The target is a cytoplasmic protein from Pseudomonadota, or possibly one domain of it.

Target sequence: MPIFRLTIRHDDQLLGHFESDLPAALQAIRKIAASLSASGYSLDLLVAHSERRLLETGPDGVRMISREPLFAPAPLEQYLDSAP

Starting nanobody, numbered sequentially along the chain: EVQLLESGGGLVQAGDSLRLSCAASGRTSSLAAAGWFRQAPGKEREFVAAIQWGTGNTYYADSVKGRFTISRDNAKNTVYLQMNSLKPEDTAIYYCAAMVYFSRSLRSYQGSYKYWGQGTQVTVSS

Predicted complex (target, then binder):
Amino acid sequence: MPIFRLTIRHDDQLLGHFESDLPAALQAIRKIAASLSASGYSLDLLVAHSERRLLETGPDGVRMISREPLFAPAPLEQYLDSAP
Amino acid sequence: EVQLLESGGGLVQAGDSLRLSCAASGRTSSLAAAGWFRQAPGKEREFVAAIQWGTGNTYYADSVKGRFTISRDNAKNTVYLQMNSLKPEDTAIYYCAAMVYFSRSLRSYQGSYKYWGQGTQVTVSS
């Protein structure tokens, strides 16, 4: 599942973000984004379809050292207008 | 749903003023911002101006700053574009557009706008 990150600003100040990779992530983000936009916030959506993984091979086999989502900007209307 | 209807276009001479109107109807309470784009023959549609509902903040393309003013009348669900000191280069079809989700950084990107009017022609003769 992709990871979605909704970044929230007011008066150009970063307030925080909402992040989800759950099956209903877009549905939740759509509701949050609609409510916040009506109240004068500025929103930006990032989406990670893939991740960078660093693996280590040792005597006990292979293990994952790190996992980094590769976020890219996405227009809100493109992703949220297609959600039911 | 939301419907947008532009009016006020026409033929004017260079140096004249013209005011465009965009009347919004339907579920207008869902709108976060409105804006104007324009498209001259043979060119791509370009951003002109935008106004954010919740803050009243306005944004302009550099080519129109100081000459054009965007405003709104909340009581009438109407957005205006006052165009002063018109130049032949302003000749275009002007489109009203509206956003449901406001992004300051993507305010000039036409893909950020869900609703569009049919356009009104503005022609500026020298």
């Amino acid at each position: 599942m992709p990871i979605f990150r909704l970044t929230i600003r007011h008066d150009d100040q970063l307030l925080g973000h909402f992040e989800s990779d759950l099956p209903a992530a877009l549905q939740a983000i759509r509701k949050i984004a609609a409510s916040l936009s009506a109240s004068g916030y500025s929103l930006d959506l990032l989406v990670a379809h893939s991740e960078r993984r660093l693996l280590e091979t040792g005597p006990d086999g292979v293990r994952m050292i790190s996992r980094e989502p590769l976020f890219a900007p996405a227009p809100l209307e493109q992703y949220l207008d297609s959600a039911p | 749903e939301v419907q947008l209807l532009e009016s006020g276009g026409g033929l004017v001479q260079a140096g004249d003023s013209l005011r465009l109107s965009c009347a919004a109807s339907g579920r207008t309470s869902s709108l976060a911002a409105a804006g104007w784009f324009r498209q001259a023959p043979g060119k791509e549609r370009e951003f002109v101006a935008a106004i954010q509902w919740g803050t009243g903040n306005t944004y302009y393309a550099d080519s129109v700053k100081g000459r054009f003013t965007i405003s709104r009348d909340n009581a009438k669900n109407t957005v205006y574009l006052q165009m002063n000191s018109l130049k032949p280069e302003d000749t275009a079809i002007y489109y009203c557009a509206a956003m449901v989700y406001f992004s300051r950084s993507l305010r000039s990107y036409q893909g950020s706008y869900k609703y569009w009017g049919q356009g009104t022609q503005v022609t500026v003769s020298s």

All structures here, and all gains, losses and neutral effects, are computed rather than measured.

What does p.Ser108Val do in the binder's CDR3 loop?

Prediction: The change is predicted to be neutral. Neither serine nor valine makes lasting contact with the target here. Elsewhere, binder Tyr101 gains contact with target Arg30, while binder Tyr109 loses contact with target Pro75. The starting design remains the reference, against which the next variant is compared.

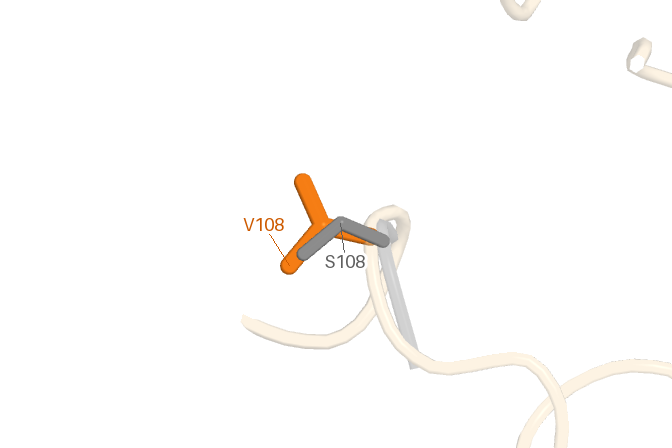
Binder p.Ser108Val, with the old side chain gray and the new one orange; target residues, blue in these close-ups, are too distant to appear. Dashes in these pictures mark polar contacts in a single prediction; the text follows the consensus of the predictions, so the two can differ.

What happens when p.Tyr101Phe removes a hydroxyl group from CDR3?

Prediction: Binding is expected to stay about the same. Phenylalanine still rests against the target's helical residues Ala33, Leu76 and Leu80, although the Ala34 contact is lost, as is binder Phe102's backbone hydrogen bond to target Ser37. The ring probably matters more than the hydroxyl on this nonpolar patch. Tyrosine stays.

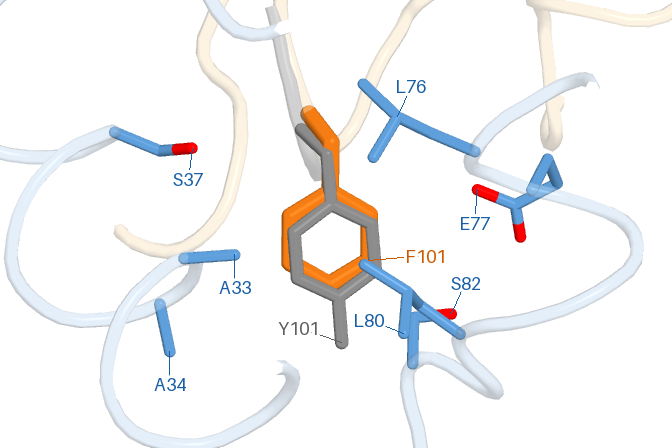
Binder p.Tyr101Phe among target Ala33, Ala34, Leu76 and Leu80.

How does p.Arg107Tyr, also in CDR3, fare?

Prediction: It is disfavored by the calculation. Arg107 has no persistent target contact, yet the tyrosine variant cannot be placed reliably on the target. The contacts do not explain this, and arginine is retained.

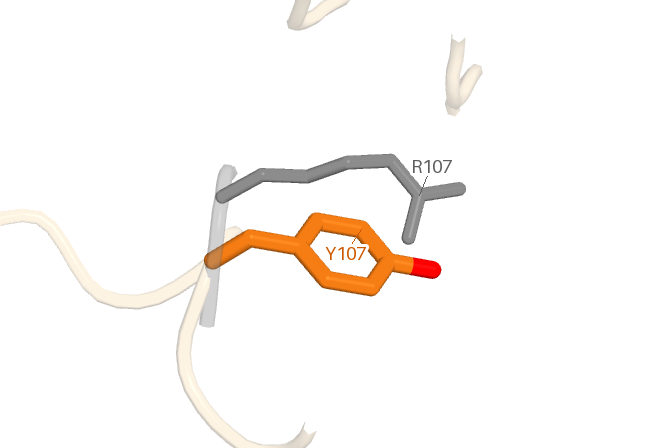
Binder p.Arg107Tyr, with no target residue near enough to draw.

What follows from p.Ser112Glu, which puts an acid late in CDR3?

Prediction: The change is predicted to improve binding. Serine only grazes target Glu77, whereas glutamate lies against Pro75 and Leu76 and hydrogen-bonds to the backbone of Leu76 and Glu77. These two residues begin a helix, where free backbone NH groups would suit a carboxylate. Binder Gln52 also gains a hydrogen bond to the backbone of target Tyr41. This variant becomes the reference.

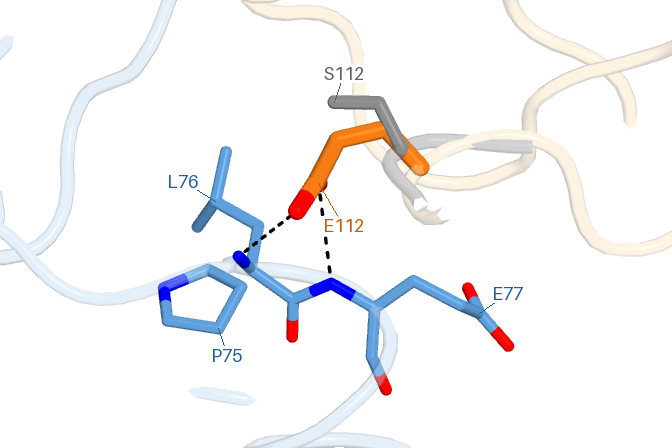
Binder p.Ser112Glu beside target Pro75, Leu76 and Glu77.

What is the effect of p.Ser103His in CDR3?

Prediction: This variant is expected to be a much weaker binder. Ser103 hydrogen-bonds to a target strand, at the backbone of Leu43 and at Asp44. With histidine, no dependable binding arrangement emerges, perhaps because the ring cannot fit where the small hydroxyl does. Serine is kept.

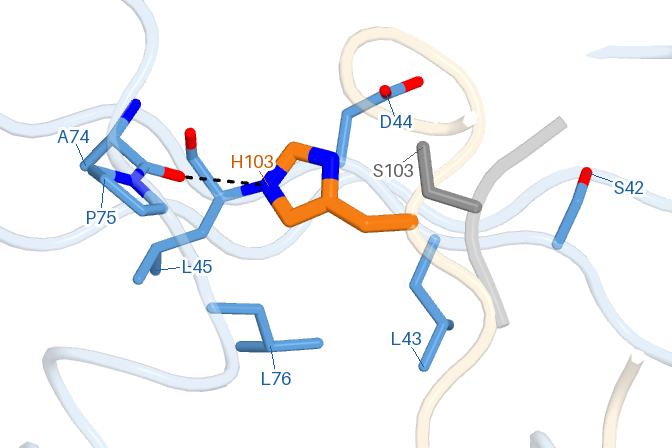
Binder p.Ser103His with target Ser42, Leu43, Asp44 and Leu76.

What if p.Glu112Ala trims the new glutamate to a methyl group?

Prediction: The change is predicted to be deleterious. Alanine only brushes target Glu77, giving up the contacts with Pro75 and Leu76 and the hydrogen bonds to the helix backbone. This supports the idea that glutamate's reach and carboxylate are useful, and Glu112 stays.

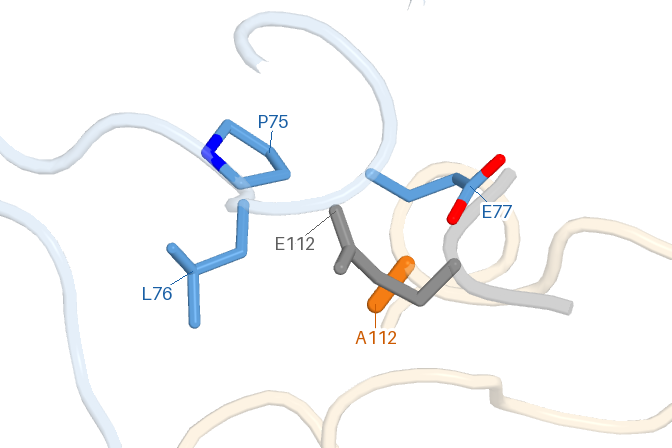
Binder p.Glu112Ala next to target Pro75, Leu76 and Glu77.

How does the binder respond to p.Ala32Val in CDR1?

Prediction: The change is predicted to impair binding severely. Both side chains touch Ser37 on a target helix, but the CDR3 contacts shift. Binder Arg104 trades its backbone hydrogen bond with target Ser42 for one with Leu43, the Ser105 backbone bonds to target Asp44, and Leu106 meets target Pro75. Branched valine may be too bulky here, though the contacts alone do not account for so large a loss. Alanine remains.

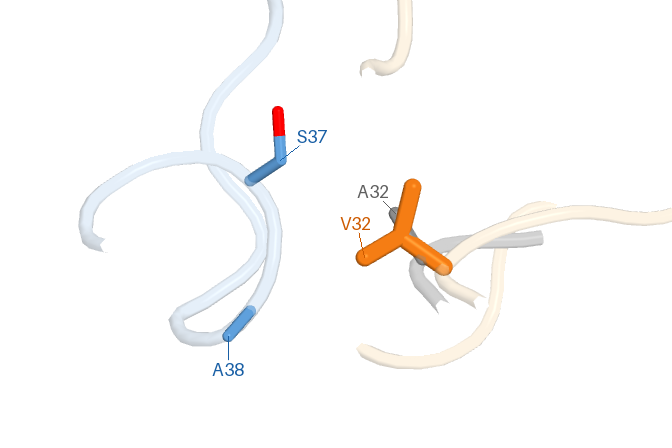
Binder p.Ala32Val near target Ser37 and Ala38.

What does p.Gly54Val bring to CDR2?

Prediction: It is favored by the calculation. Glycine has only a glancing contact with Gly40 in a target loop, while valine settles against it. A target glycine leaves its backbone exposed, and a compact nonpolar side chain plausibly covers that surface. Val54 joins Glu112 in the reference.

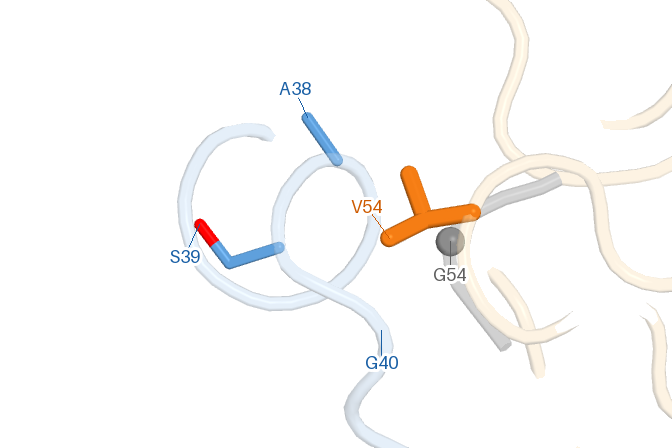
Binder p.Gly54Val alongside target Ala38, Ser39 and Gly40.

What comes of lengthening a polar CDR3 side chain with p.Ser105Gln?

Prediction: A far weaker binder is expected. Serine hydrogen-bonds to target Asp44, whereas glutamine merely leans on it, and a new contact between binder Tyr109 and target Pro75 does not compensate. Glutamine can donate hydrogen bonds too, but its amide probably sits too far out. Ser105 is retained.

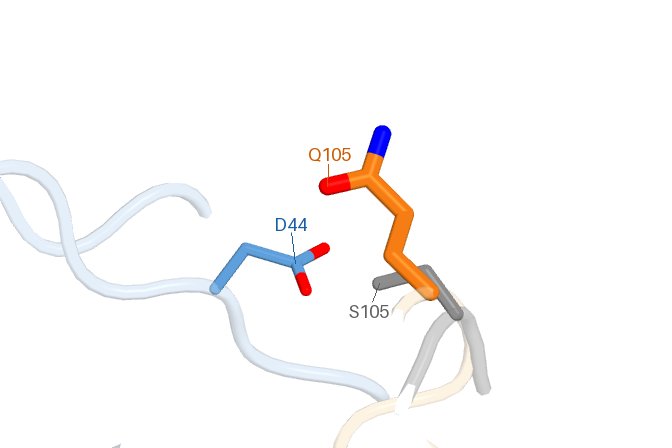
Binder p.Ser105Gln beside target Asp44.

How does p.Ser103Asp compare with the reference?

Prediction: It is strongly disfavored by the calculation. Aspartate touches target Leu43 but loses serine's hydrogen bonds to that residue's backbone and to Asp44. It also brings a negative charge close to Asp44, so repulsion likely adds to the cost. Binder Leu106 gains contact with target Pro75, but the variant is set aside.

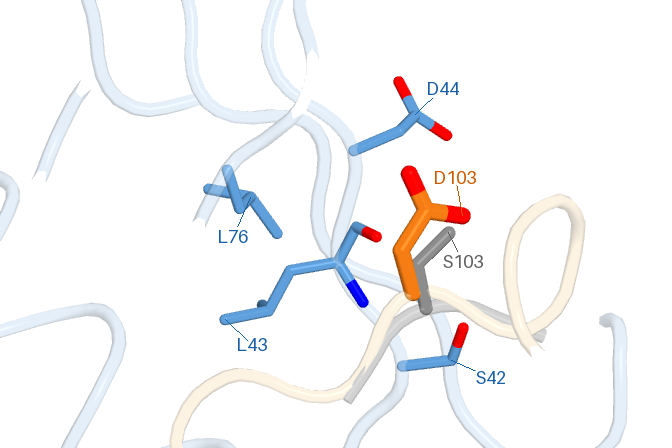
Binder p.Ser103Asp with target Ser42, Leu43, Asp44 and Leu76.

What happens when p.Arg104Lys swaps one positive CDR3 residue for another?

Prediction: The swap is predicted to be beneficial. Lysine keeps the salt bridge to Asp12 in a target loop and the backbone hydrogen bond to Ser42, though it no longer presses against Asp12 as arginine does. Binder Glu112 also comes to rest against target Glu77. The slimmer side chain may let CDR3 seat better, but the contacts give no clear reason. Lys104 enters the reference.

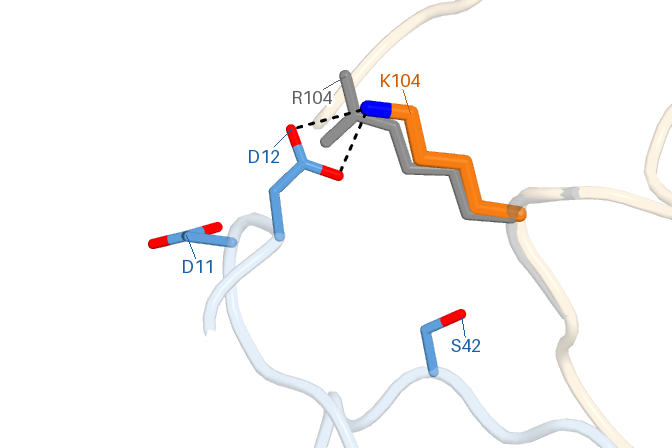
Binder p.Arg104Lys near target Asp11, Asp12 and Ser42.

What is the outcome of p.Thr55Val in CDR2?

Prediction: The calculation finds little difference. Threonine and valine have similar shapes and both lie against target Gly40, which suggests that the hydroxyl contributes little. The reference keeps threonine.

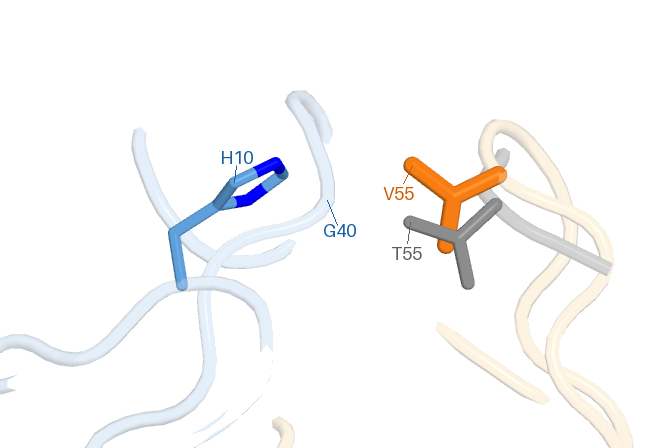
Binder p.Thr55Val with target His10 and Gly40.

What if p.Glu112Asp keeps the charge but shortens the side chain?

Prediction: The change is predicted to impair binding. Aspartate still hydrogen-bonds to the backbone of target Leu76 and Glu77 and still lies against Leu76, but it loses glutamate's close fit with Pro75 and Glu77. Length therefore seems to count as well as the carboxylate, and Glu112 is kept.

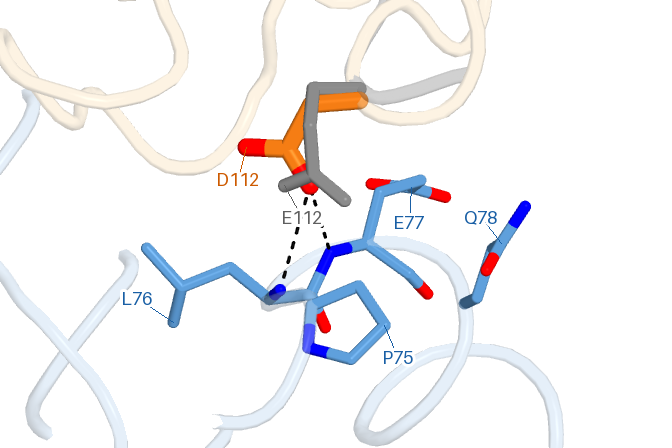
Binder p.Glu112Asp beside target Pro75, Leu76, Glu77 and Gln78.

What results when p.Lys104Gly removes a side chain altogether?

Prediction: The variant is expected to be a weaker binder. Glycine keeps the backbone hydrogen bond to target Ser42 and adds one to Leu43, but the salt bridge to Asp12 is gone. Binder Ser103 loses its bond to target Leu43, and Tyr101 and Glu112 draw away from target Glu77, while binder Gln52, Ser105 and Tyr109 gain contacts. The missing charge is a likely cause, perhaps with added loop flexibility. Lysine stays.

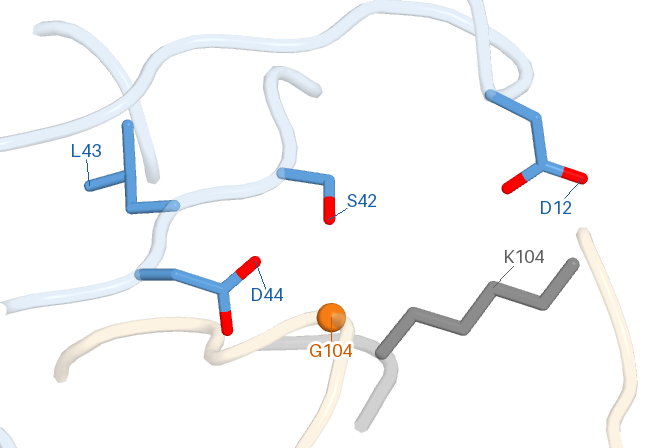
Binder p.Lys104Gly with target Asp12, Ser42, Leu43 and Asp44.

What does the calculation make of p.Ser105Asp?

Prediction: The change is predicted to be highly deleterious. Serine's hydrogen bond to target Asp44 gives way to a contact between like charges. Binder Tyr101 and Glu112 also lose their fit against target Glu77, although Tyr109 reaches target Pro75. Since uncharged glutamine also fares badly, the lost hydrogen bond may matter as much as repulsion. The reference is unchanged.

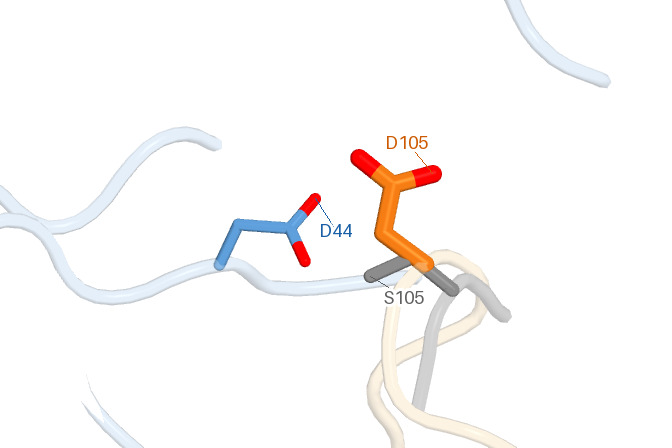
Binder p.Ser105Asp next to target Asp44.

What does p.Ser103Pro do to CDR3?

Prediction: It is predicted to impair binding greatly. Serine's hydrogen bonds to target Leu43 and Asp44 have no clear replacement, as the model finds no trustworthy placement for the variant. Proline restricts the backbone and, like histidine and aspartate, lacks the small hydroxyl that this site appears to need. Ser103 remains.

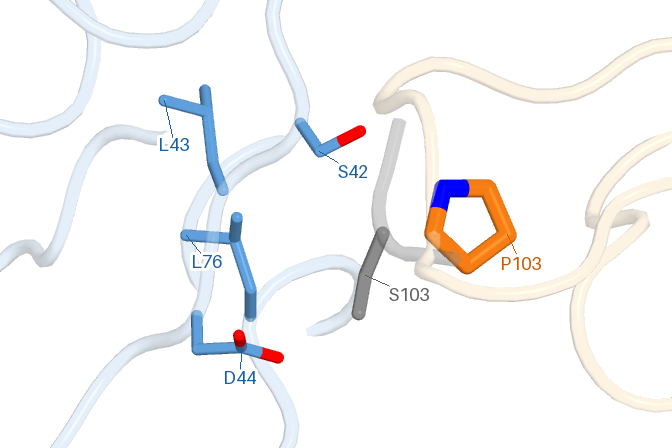
Binder p.Ser103Pro among target Ser42, Leu43, Asp44 and Leu76.

The best design overall carries p.Gly54Val/p.Arg104Lys/p.Ser112Glu. It is expected to be a much stronger binder than the starting nanobody, and its interface is modelled with confidence.

Final sequence: EVQLLESGGGLVQAGDSLRLSCAASGRTSSLAAAGWFRQAPGKEREFVAAIQWVTGNTYYADSVKGRFTISRDNAKNTVYLQMNSLKPEDTAIYYCAAMVYFSKSLRSYQGEYKYWGQGTQVTVSS

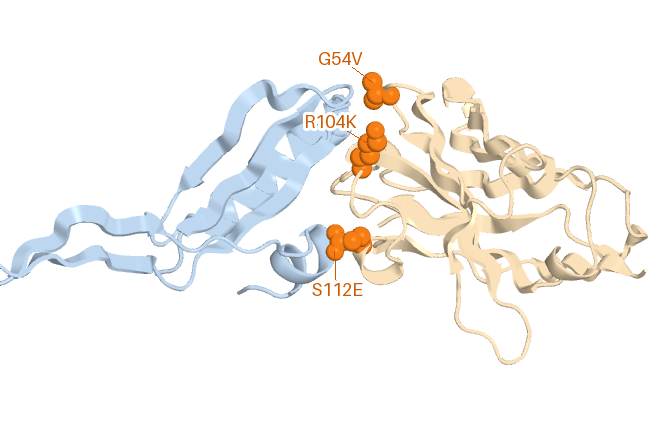
The final complex, with the target pale blue, the binder pale orange and the side chains that differ from the start as orange spheres.

For this target, the predictions favor a CDR3 that lies along the strand from Ser42 to Asp44. Binder Phe102 pairs its backbone with target Leu43, while small hydroxyl side chains at binder positions 103 and 105 hydrogen-bond to Asp44. Between them, a positive residue at 104, preferably lysine, meets target Asp12.

On the target's helices, the predictions favor an aromatic ring at binder position 101, either tyrosine or phenylalanine, against Ala33, Leu76 and Leu80. Glutamate is the preferred residue tested at 112, where it reaches both Pro75 and the backbone of Leu76 and Glu77. Binder Lys114 forms a salt bridge with target Asp81 in the final model, though it is never varied. Over target Gly40, valine is favored at binder position 54, and threonine or valine serves at 55.

The calculation most strongly disfavors replacing either serine that faces target Asp44, whether with an acid or with the other residues tried, and enlarging binder Ala32 to valine against target Ser37. It also argues against shortening Glu112, stripping the side chain from 104, and putting tyrosine at 107, even though Arg107 has no lasting contact with the target.